# Mutating a minibinder against a MORN repeat-containing protein

The target was a MORN repeat-containing protein from Cystobacterineae.

Target sequence, possibly a single domain: MKKKQAPRRWPGRPGQPRPSIPARAEERITQWDEDGLKRASEFWLDGACVGRAYWNPDGTPNVATGLRDGAPVGYQIEYHDHGFLYAEPFVDGLHQGWAKQYGRRGRLLLMSPFKRGTGTDYWCDEKGRLAEEHPLVAGKPSGWERWWWEDQQTVYSETHWHAGEWHGITRHWTGGKLDRGYPKFFIHQEQVSKRAYLAAARTDPTLPPYRPEDDSPERPLPERFLELRRLTRSRAIARRRNA

Starting binder sequence: MLRLIRRFFRFLQRYFRRYGFPLEYIMLIEKFEKAFETGNKDQIKKFFDELYEKYKDDPDALIQYIIERLEFLFKKL

Computed backbone of the complex, before any changes:
Amino acid sequence: MKKKQAPRRWPGRPGQPRPSIPARAEERITQWDEDGLKRASEFWLDGACVGRAYWNPDGTPNVATGLRDGAPVGYQIEYHDHGFLYAEPFVDGLHQGWAKQYGRRGRLLLMSPFKRGTGTDYWCDEKGRLAEEHPLVAGKPSGWERWWWEDQQTVYSETHWHAGEWHGITRHWTGGKLDRGYPKFFIHQEQVSKRAYLAAARTDPTLPPYRPEDDSPERPLPERFLELRRLTRSRAIARRRNA
Amino acid sequence: MLRLIRRFFRFLQRYFRRYGFPLEYIMLIEKFEKAFETGNKDQIKKFFDELYEKYKDDPDALIQYIIERLEFLFKKL
Repeated sequence: MKKKQAPRRWPGRPGQPRPSIPARAEERITQWDEDGLKRASEFWLDGACVGRAYWNPDGTPNVATGLRDGAPVGYQIEYHDHGFLYAEPFVDGLHQGWAKQYGRRGRLLLMSPFKRGTGTDYWCDEKGRLAEEHPLVAGKPSGWERWWWEDQQTVYSETHWHAGEWHGITRHWTGGKLDRGYPKFFIHQEQVSKRAYLAAARTDPTLPPYRPEDDSPERPLPERFLELRRLTRSRAIARRRNA
Repeated sequence: MLRLIRRFFRFLQRYFRRYGFPLEYIMLIEKFEKAFETGNKDQIKKFFDELYEKYKDDPDALIQYIIERLEFLFKKL
């Protein structure tokens, strides 16, 4: 019986970030699936847990995260289909620095800045079009979460968050029409009537105002996303010239 | 519709990875993905009903968001 050559632990192309887990760290498998395949691991160095990973059933990594005292540090790397990769930098458990989304053949799709867990987690499709936006403040969802159609003009879902709770208005559309029962109104995670929401929103600036025109799905692409997209493209061109 | 469901499952996996949710959530999403690949509506409904019964009373804001979104998406099947 031939021994198989072990696959690379952290797949990726040259120049892409890798999980910030020291190469010397010892893997300790912590969970298995029902077929006995590893699904979760911790990585230990000098008596401390310095990383964790979840594994796909085929033994490839799903996500791997550097740890210090139980909090993410350095790079967390999410591995997606077709070589897509998302690199997220952390300091003391909060996003800090440039999150980078890579697509097919290692192409950089977007760079997004974070400071102490504050920024917007933008997701592009494989053509670099905006698909999702997930704003964070101090590590918690805060602001408008939106899911975009490929037309780059309309959304099919949006939810307003504040400090990690539903706090504002939720909308879903099908075929450009608002779904039955929407919009829905929330104050600190609790669904309330439209009347109660309107009363609260008059004096609470953390609640977005209800405007009937917002019941249509048209939304402008965020100017910040467009700026980051342009910056990302400029960085990619400069790298090719310097290579 | 399948494209919207796949995008939502991709988001769930990202969120679970980011916030360190237990492996059981990731494995449940894998079961949903498999059911959607086969197109078996009865199996999809079965998995949704199991998820709903297990988590419908979970006070976590994200868990309730996930339930609401899955309910929305399932009604479109």

Every structure and outcome below was predicted by computation, and none was measured experimentally.

## Met27 to Gln

The first candidate replaced Met27, which lay in the binder's helix 2 against target Asp33, with Gln. Predicted affinity was essentially unchanged, so the starting design remained the reference for comparison. Gln27 only grazed target Asp33 and Arg39, suggesting that the methionine contact had contributed little.

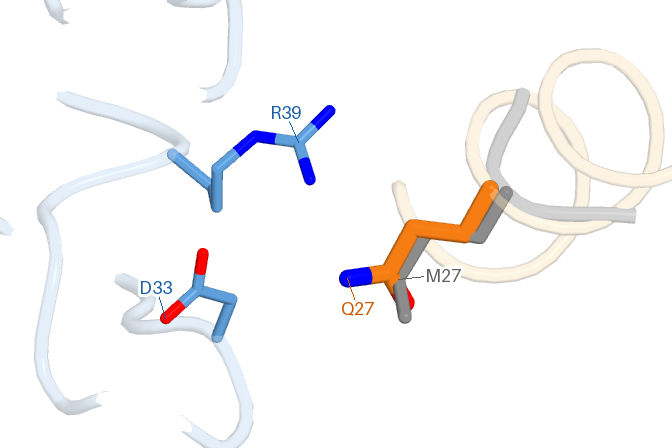
Binder Met27 (gray) to Gln (orange), with target Asp33 and Arg39 in blue. In every panel, a dashed line is a polar contact in that particular model; some don't hold up in repeat predictions, and the text doesn't count them.

## Arg17 to Phe

Binder Arg17, in helix 1, formed a salt bridge with target Glu78, hydrogen-bonded to Asn62 and His80, and touched Val63. Mutation to Phe was predicted to boost binding greatly, and this candidate became the reference.

Phe17 settled among target Arg52, Ala53, Tyr54, Val63, Ala64, Thr65 and Gln76, and its backbone hydrogen-bonded to Arg52. Nearby, binder Arg10 gained contact with target His80 and Trp123. Burying a flat, nonpolar ring against these strands probably paid better than the polar bonds of a flexible arginine, which must compete with water.

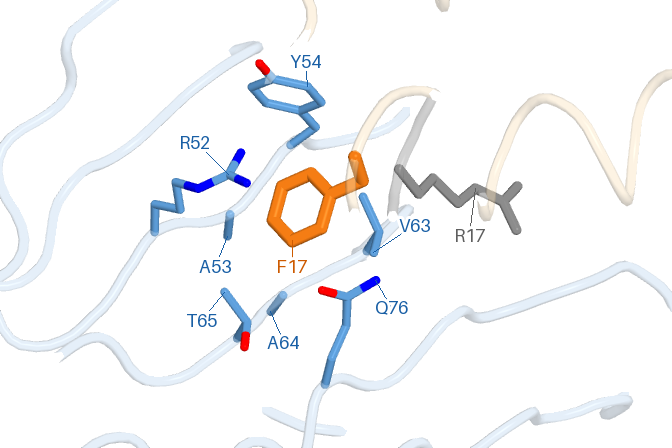
Arg17 to Phe, with target Arg52, Tyr54, Val63, Thr65 and Gln76.

## Tyr65 to Lys

In helix 4, binder Tyr65 hydrogen-bonded to target Glu145 and Trp147 and rested against Trp161 and Trp166. Lys was disfavored by the calculation, and Tyr was kept. Lys65 still reached target Trp161 and Trp166 and bonded to Thr159, but lost the original hydrogen bonds. A slender chain probably filled this tryptophan-lined site less well than a ring.

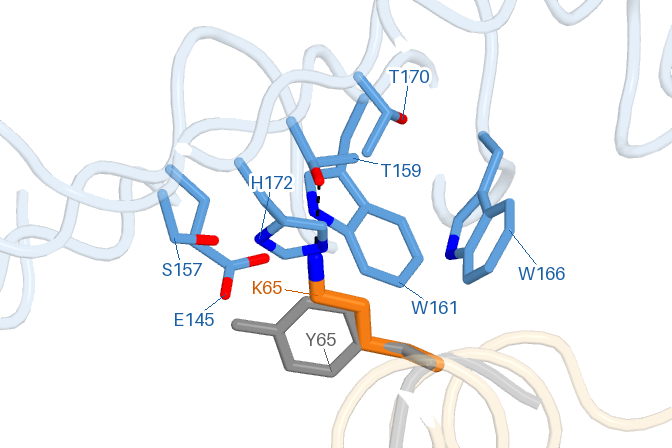
Tyr65 to Lys, with target Glu145, Thr159, Trp161 and Trp166.

## Leu4 to Glu, Arg7 to Asn, Glu68 to Asp and Phe72 to Tyr

In helix 1, binder Leu4 touched target Trp149 and Tyr156, while binder Arg7 engaged target Ala131, Trp147, Trp148 and Glu150. In helix 4, binder Glu68 hydrogen-bonded to target His172 and Tyr182, and binder Phe72 leaned on that histidine. Together, the mutations were predicted to improve binding, and all four entered the reference.

Glu4 and Asp68 preserved most of the old contacts, whereas Asn7 largely withdrew. Tyr72 lay against target Tyr156, His172 and Trp173, hydrogen-bonding to the backbones of Tyr156 and Trp173. Its added hydroxyl was a plausible contributor, but no mutation was tested alone.

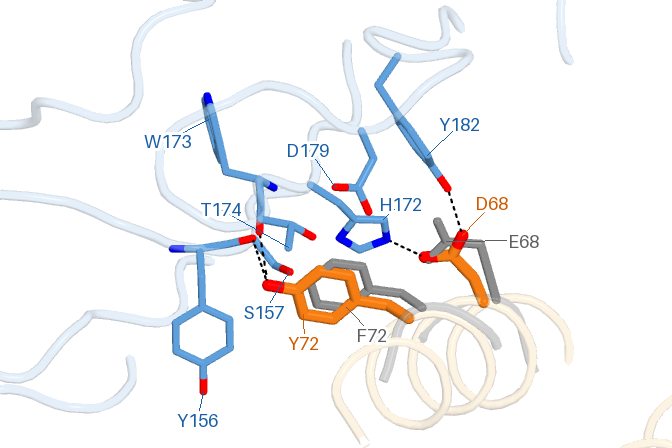
Phe72 to Tyr and Glu68 to Asp, with target Tyr156, His172, Trp173 and Tyr182.

## Phe11 to Asp, Phe17 to Trp, Pro59 to Ser and Gln64 to Ser

In helix 1, binder Phe11 contacted target His134 and Trp147, and binder Phe17 occupied its patch around target Val63. The binder's loop residue Pro59 and helix 4 residue Gln64 only skimmed the surface. With all four mutated, predicted affinity fell sharply, and the reference stood.

The binder shifted on the target. Trp17 retained only target Tyr54 and Val63, and Asp11 lay close to target Glu132. Charge repulsion and lost aromatic packing may have contributed, although the mutations' effects could not be separated.

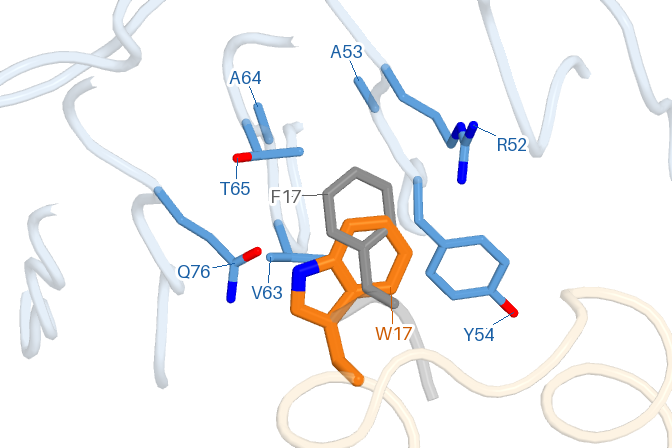
Phe17 to Trp, with target Arg52, Tyr54, Val63 and Gln76.

## Phe17 to Met, Pro22 to Ile, Ala61 to Asp and Gln64 to Tyr

This candidate changed the closely surrounded Phe17 and three lightly engaged binder residues: Pro22, in a loop near target Tyr54, and Ala61 and Gln64, in helix 4 near target Trp166. The calculation strongly disfavored it, and it was dropped.

Met17 kept much of the packing but lost the backbone bond to target Arg52. Ile22 made no lasting contact, Tyr64 reached target Trp166, and binder Tyr65 lost its bond to target Trp147. Removing the ring at 17 or placing a charge at 61 could each have been costly.

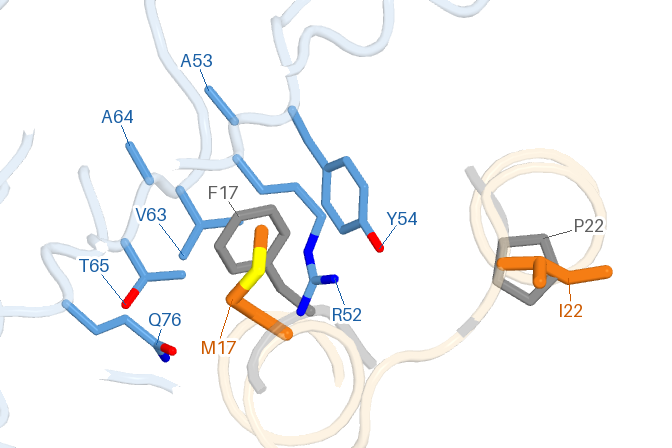
Phe17 to Met and Pro22 to Ile, with target Arg52, Tyr54 and Val63.

## Phe11 to Leu, Phe17 to Trp, Arg18 to Met and Pro59 to Glu

Binder Arg18, in helix 1, formed salt bridges with target Glu88 and Asp121. It was mutated along with the packed rings of Phe11 and Phe17 and the peripheral Pro59. Predicted affinity held about level, and the reference was retained.

Leu11 preserved contact with target His134 and Trp147. Trp17 now kept the backbone bond to target Arg52 and added one to Thr65, while Met18 traded its salt bridges for contact with target Phe90. Tryptophan could evidently fit at 17, which cast more suspicion on Asp11 in the earlier combination. New salt bridges from binder Arg10 and Arg14 may have offset those lost.

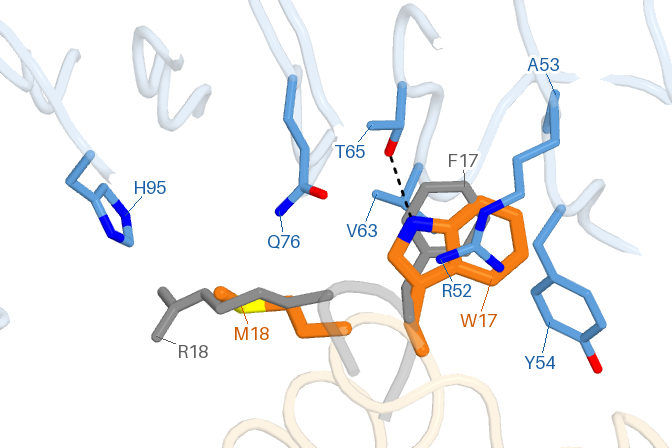
Phe17 to Trp and Arg18 to Met, with target Arg52, Tyr54, Thr65 and His95.

## Glu30 to Ser

Binder Glu30, in helix 2, paired with target Arg39. Mutation to Ser was expected to hurt and was not adopted. The short, neutral side chain made no persistent contact, pointing to the lost salt bridge as the likely cost.

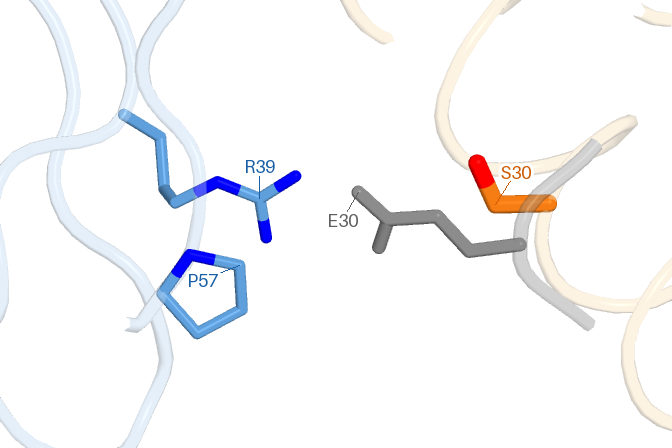
Glu30 to Ser, with target Arg39 and Pro57.

## Arg10 to Asn, Leu23 to Val, Ile26 to Leu and Ile44 to Val

Binder Arg10, in helix 1, lay against target His80 and Trp123. In helix 2, binder Leu23 and Ile26 shared target Tyr54, with the leucine also touching Gln31 and Arg39. Binder Ile44, in helix 3, was off the interface. The calculation was roughly indifferent to these mutations, and none was kept.

Asn10 retained target His80, Val23 exchanged target Arg39 for Ala40, and both Val23 and Leu26 still met target Tyr54. That surface seemed to accept similar aliphatic side chains.

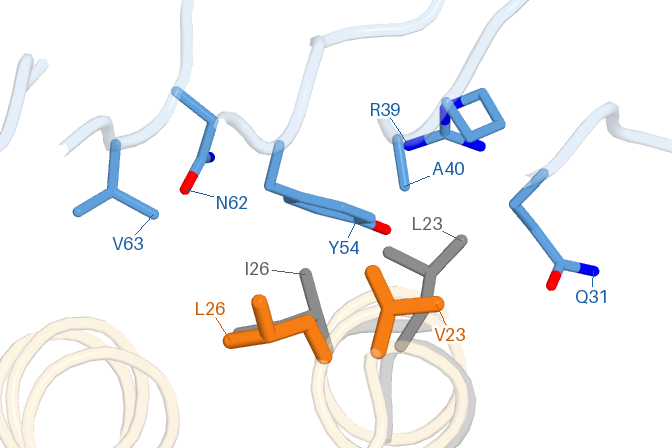
Leu23 to Val and Ile26 to Leu, with target Gln31, Arg39, Ala40 and Tyr54.

## Glu30 to Tyr

Binder Glu30, the partner of target Arg39, was next changed to Tyr. This was predicted to impair binding, so Glu stayed. The ring rested on target Pro57 but, like serine, supplied no negative charge, and added bulk apparently could not replace the ion pair.

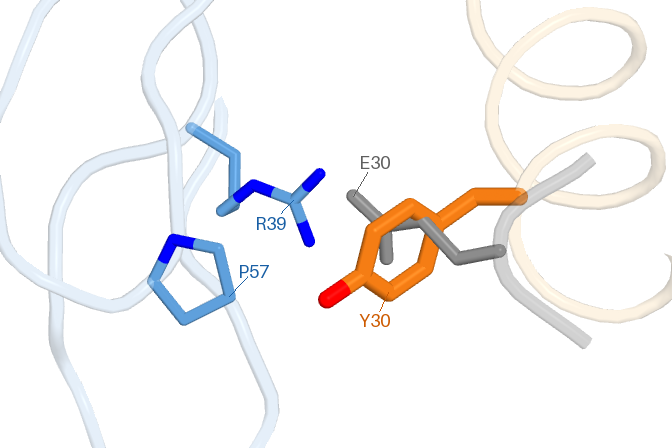
Glu30 to Tyr, with target Arg39 and Pro57.

## Lys76 to Trp

Binder Lys76, near the end of helix 4, had no stable partner on the target. With Trp in its place, predicted affinity rose, and the candidate became the reference. Trp76 lay against target Trp149 and Thr174, and neighboring binder Lys75 gained a salt bridge to target Asp179. The broad indole probably extended the interface over surface that lysine had left uncovered.

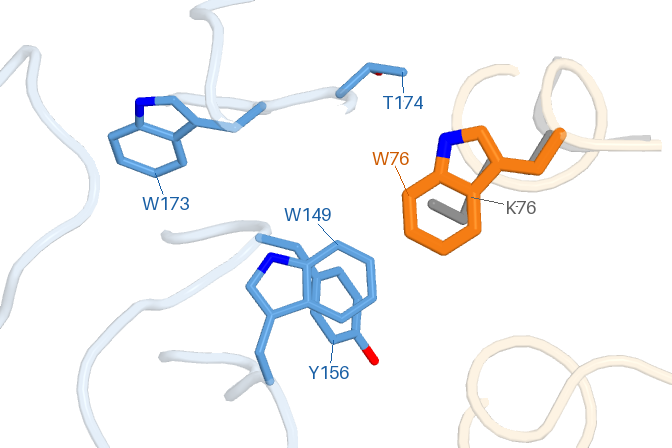
Lys76 to Trp, with target Trp149, Tyr156, Trp173 and Thr174.

## Tyr65 to Lys alongside Trp76

Binder Tyr65, still bonded to target Glu145 and Trp147, was mutated to Lys in the updated reference. The change was again predicted to diminish binding and was discarded. This time Lys65 formed a salt bridge with target Glu145, but binder Asp68 and Tyr72 lost hydrogen bonds to target Tyr182 and Tyr156, respectively. Even a complementary charge seemed a poor substitute for the ring and its hydroxyl.

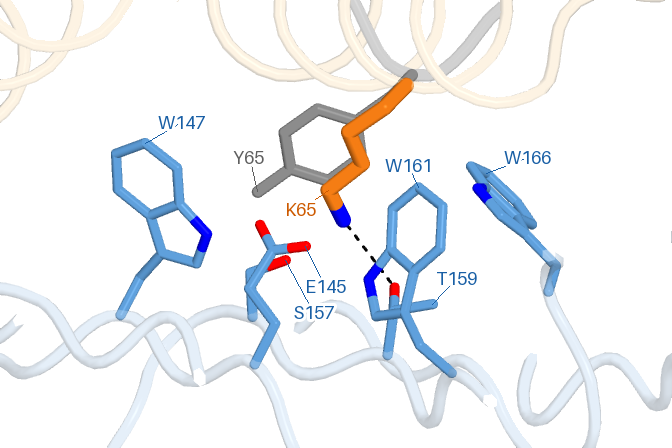
Tyr65 to Lys, with target Glu145, Trp147, Thr159, Trp161 and Trp166.

## Gln13 to Glu, Glu24 to Asp, Glu30 to Asn and Arg69 to Gln

Binder Gln13, in helix 1, hydrogen-bonded to target Asn62, Tyr79 and His80. In helix 2, binder Glu24 and Glu30 engaged target Gln31 and Arg39, respectively, and in helix 4, binder Arg69 met target Trp147 and Ser157. The combined mutations were expected to hurt and were set aside.

Asp24 and Gln69 kept their hydrogen bonds, but Glu13 lost its network and Asn30 its salt bridge. Either loss could have mattered: glutamate lacks glutamine's side-chain hydrogen-bond donor, and asparagine carries no charge.

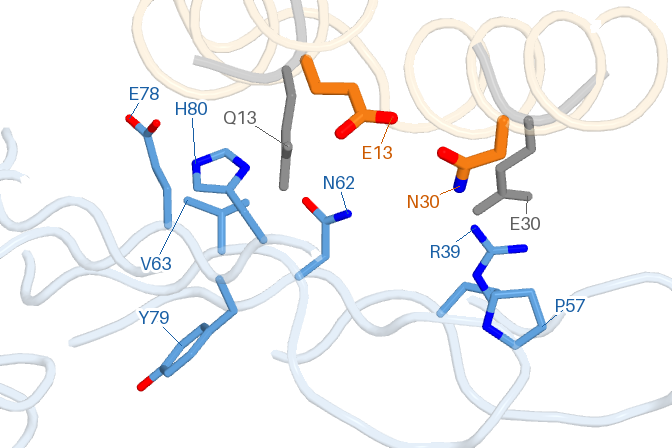
Gln13 to Glu and Glu30 to Asn, with target Arg39, Asn62, Tyr79 and His80.

## Ala61 to Gly

Binder Ala61, in helix 4, now touched target Trp161 and made a backbone hydrogen bond to Trp166. Predicted affinity fell with Gly, and Ala was retained. Both contacts disappeared, as did bonds between binder Gln13 and target Asn62. Removing the methyl group probably cost packing and may have loosened the helix.

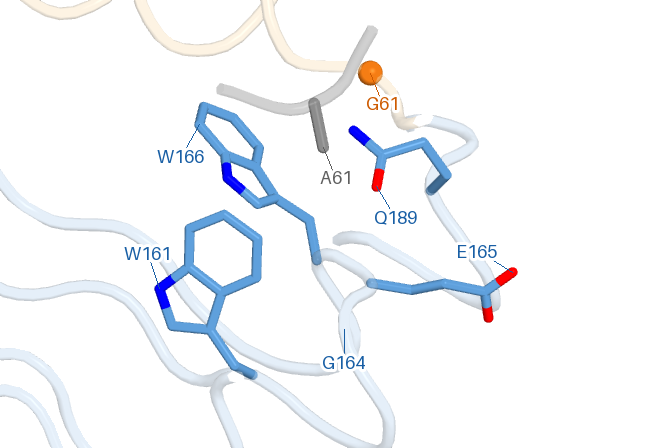
Ala61 to Gly, with target Trp161, Trp166 and Gln189.

## Glu24 to Ala

Binder Glu24, in helix 2, hydrogen-bonded to target Gln31. The calculation disfavored Ala, leaving the reference unchanged. Ala24 made no lasting contact, and binder Gln13 again lost bonds to target Asn62. The missing hydrogen-bond acceptor was the simplest explanation, though it did not account for the distant change.

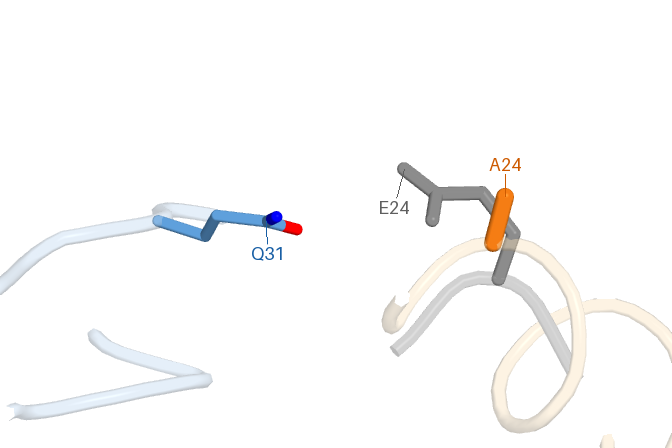
Glu24 to Ala, with target Gln31.

## Glu4 to Thr, Tyr15 to Glu, Arg18 to Lys and Leu23 to Val

In helix 1, binder Glu4 touched target Tyr156, binder Tyr15 brushed target Asp121, His134 and Leu136, and binder Arg18 bridged target Glu88 and Asp121. Binder Leu23, in helix 2, both touched and made a backbone bond to target Tyr54. The mutations were together predicted to impair binding and were not carried forward.

Thr4 kept its contact, Glu15 made none, Lys18 lost the salt bridges, and Val23 lacked the backbone bond. Since Val23 and loss of Arg18 had been tolerated in other combinations, a new negative charge near target Asp121 was a possible cause, but it was not isolated.

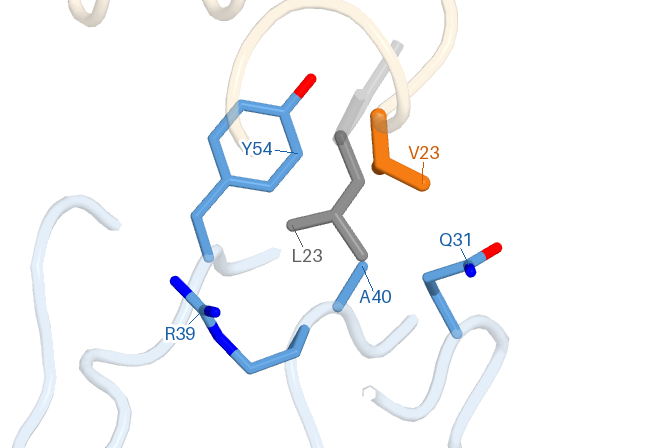
Leu23 to Val, with target Gln31, Arg39, Ala40 and Tyr54.

## Arg10 to Asn

Binder Arg10, lying against target His80 and Trp123, was now mutated alone. Predicted affinity scarcely moved, and Arg remained. Asn10 gave up target Trp123 but gained a hydrogen bond to His80, perhaps an even exchange.

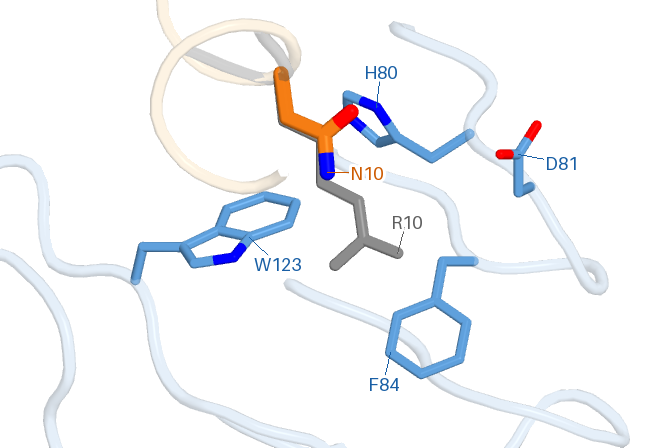
Arg10 to Asn, with target His80, Asp81, Phe84 and Trp123.

## Phe21 to Leu

Binder Phe21, in the loop after helix 1, contacted target Tyr54 only through a backbone hydrogen bond. Leu was predicted to diminish binding and was not kept. That bond survived, so direct contacts did not explain the result. Binder Tyr19 and Leu23 lost bonds to target Gly139 and Tyr54, respectively, suggesting that the ring had helped shape the loop.

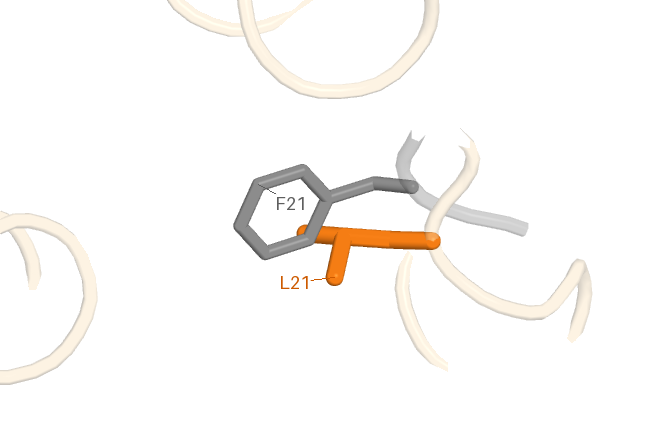
Phe21 to Leu, with no target residue near enough to be drawn.

## The resulting design and the target's preferences

The best design was the reference established by Lys76 to Trp, which also carried Leu4 to Glu, Arg7 to Asn, Arg17 to Phe, Glu68 to Asp and Phe72 to Tyr. The calculation strongly favored it over the start and modelled its interface with confidence.

Final binder sequence: MLREIRNFFRFLQRYFFRYGFPLEYIMLIEKFEKAFETGNKDQIKKFFDELYEKYKDDPDALIQYIIDRLEYLFKWL

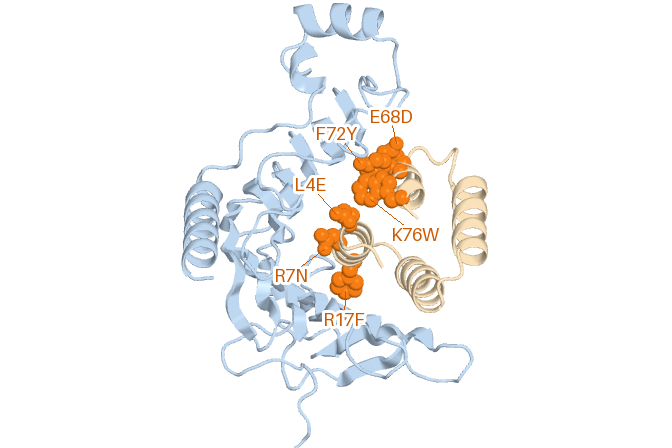
The final complex, with the target pale blue, the binder pale orange and side chains that differ from the start as orange spheres.

The predictions favored aromatic side chains laid against the target's strands. The clearest cases were binder Phe17 beside target Tyr54 and Val63, binder Tyr65 among the target's tryptophans, and binder Trp76 against target Trp149. Binder Tyr72 and a nonpolar residue at 11 were supported only by combined mutations.

Around these anchors, the predictions favored Glu at binder position 30 for target Arg39, a hydrogen-bond acceptor at 24 for target Gln31 and, less certainly, Gln at 13. They also preferred Ala to Gly at 61 and Phe to Leu at 21. Binder positions 10 and 27 tolerated polar amides, while 23 and 26 accepted conservative aliphatic changes in combination. The changes to avoid, by these predictions, were lysine at 65, uncharged replacements at 30, truncation at 24 or 61 and, more tentatively, acidic residues at 11 or 15 beside the target's own carboxylates.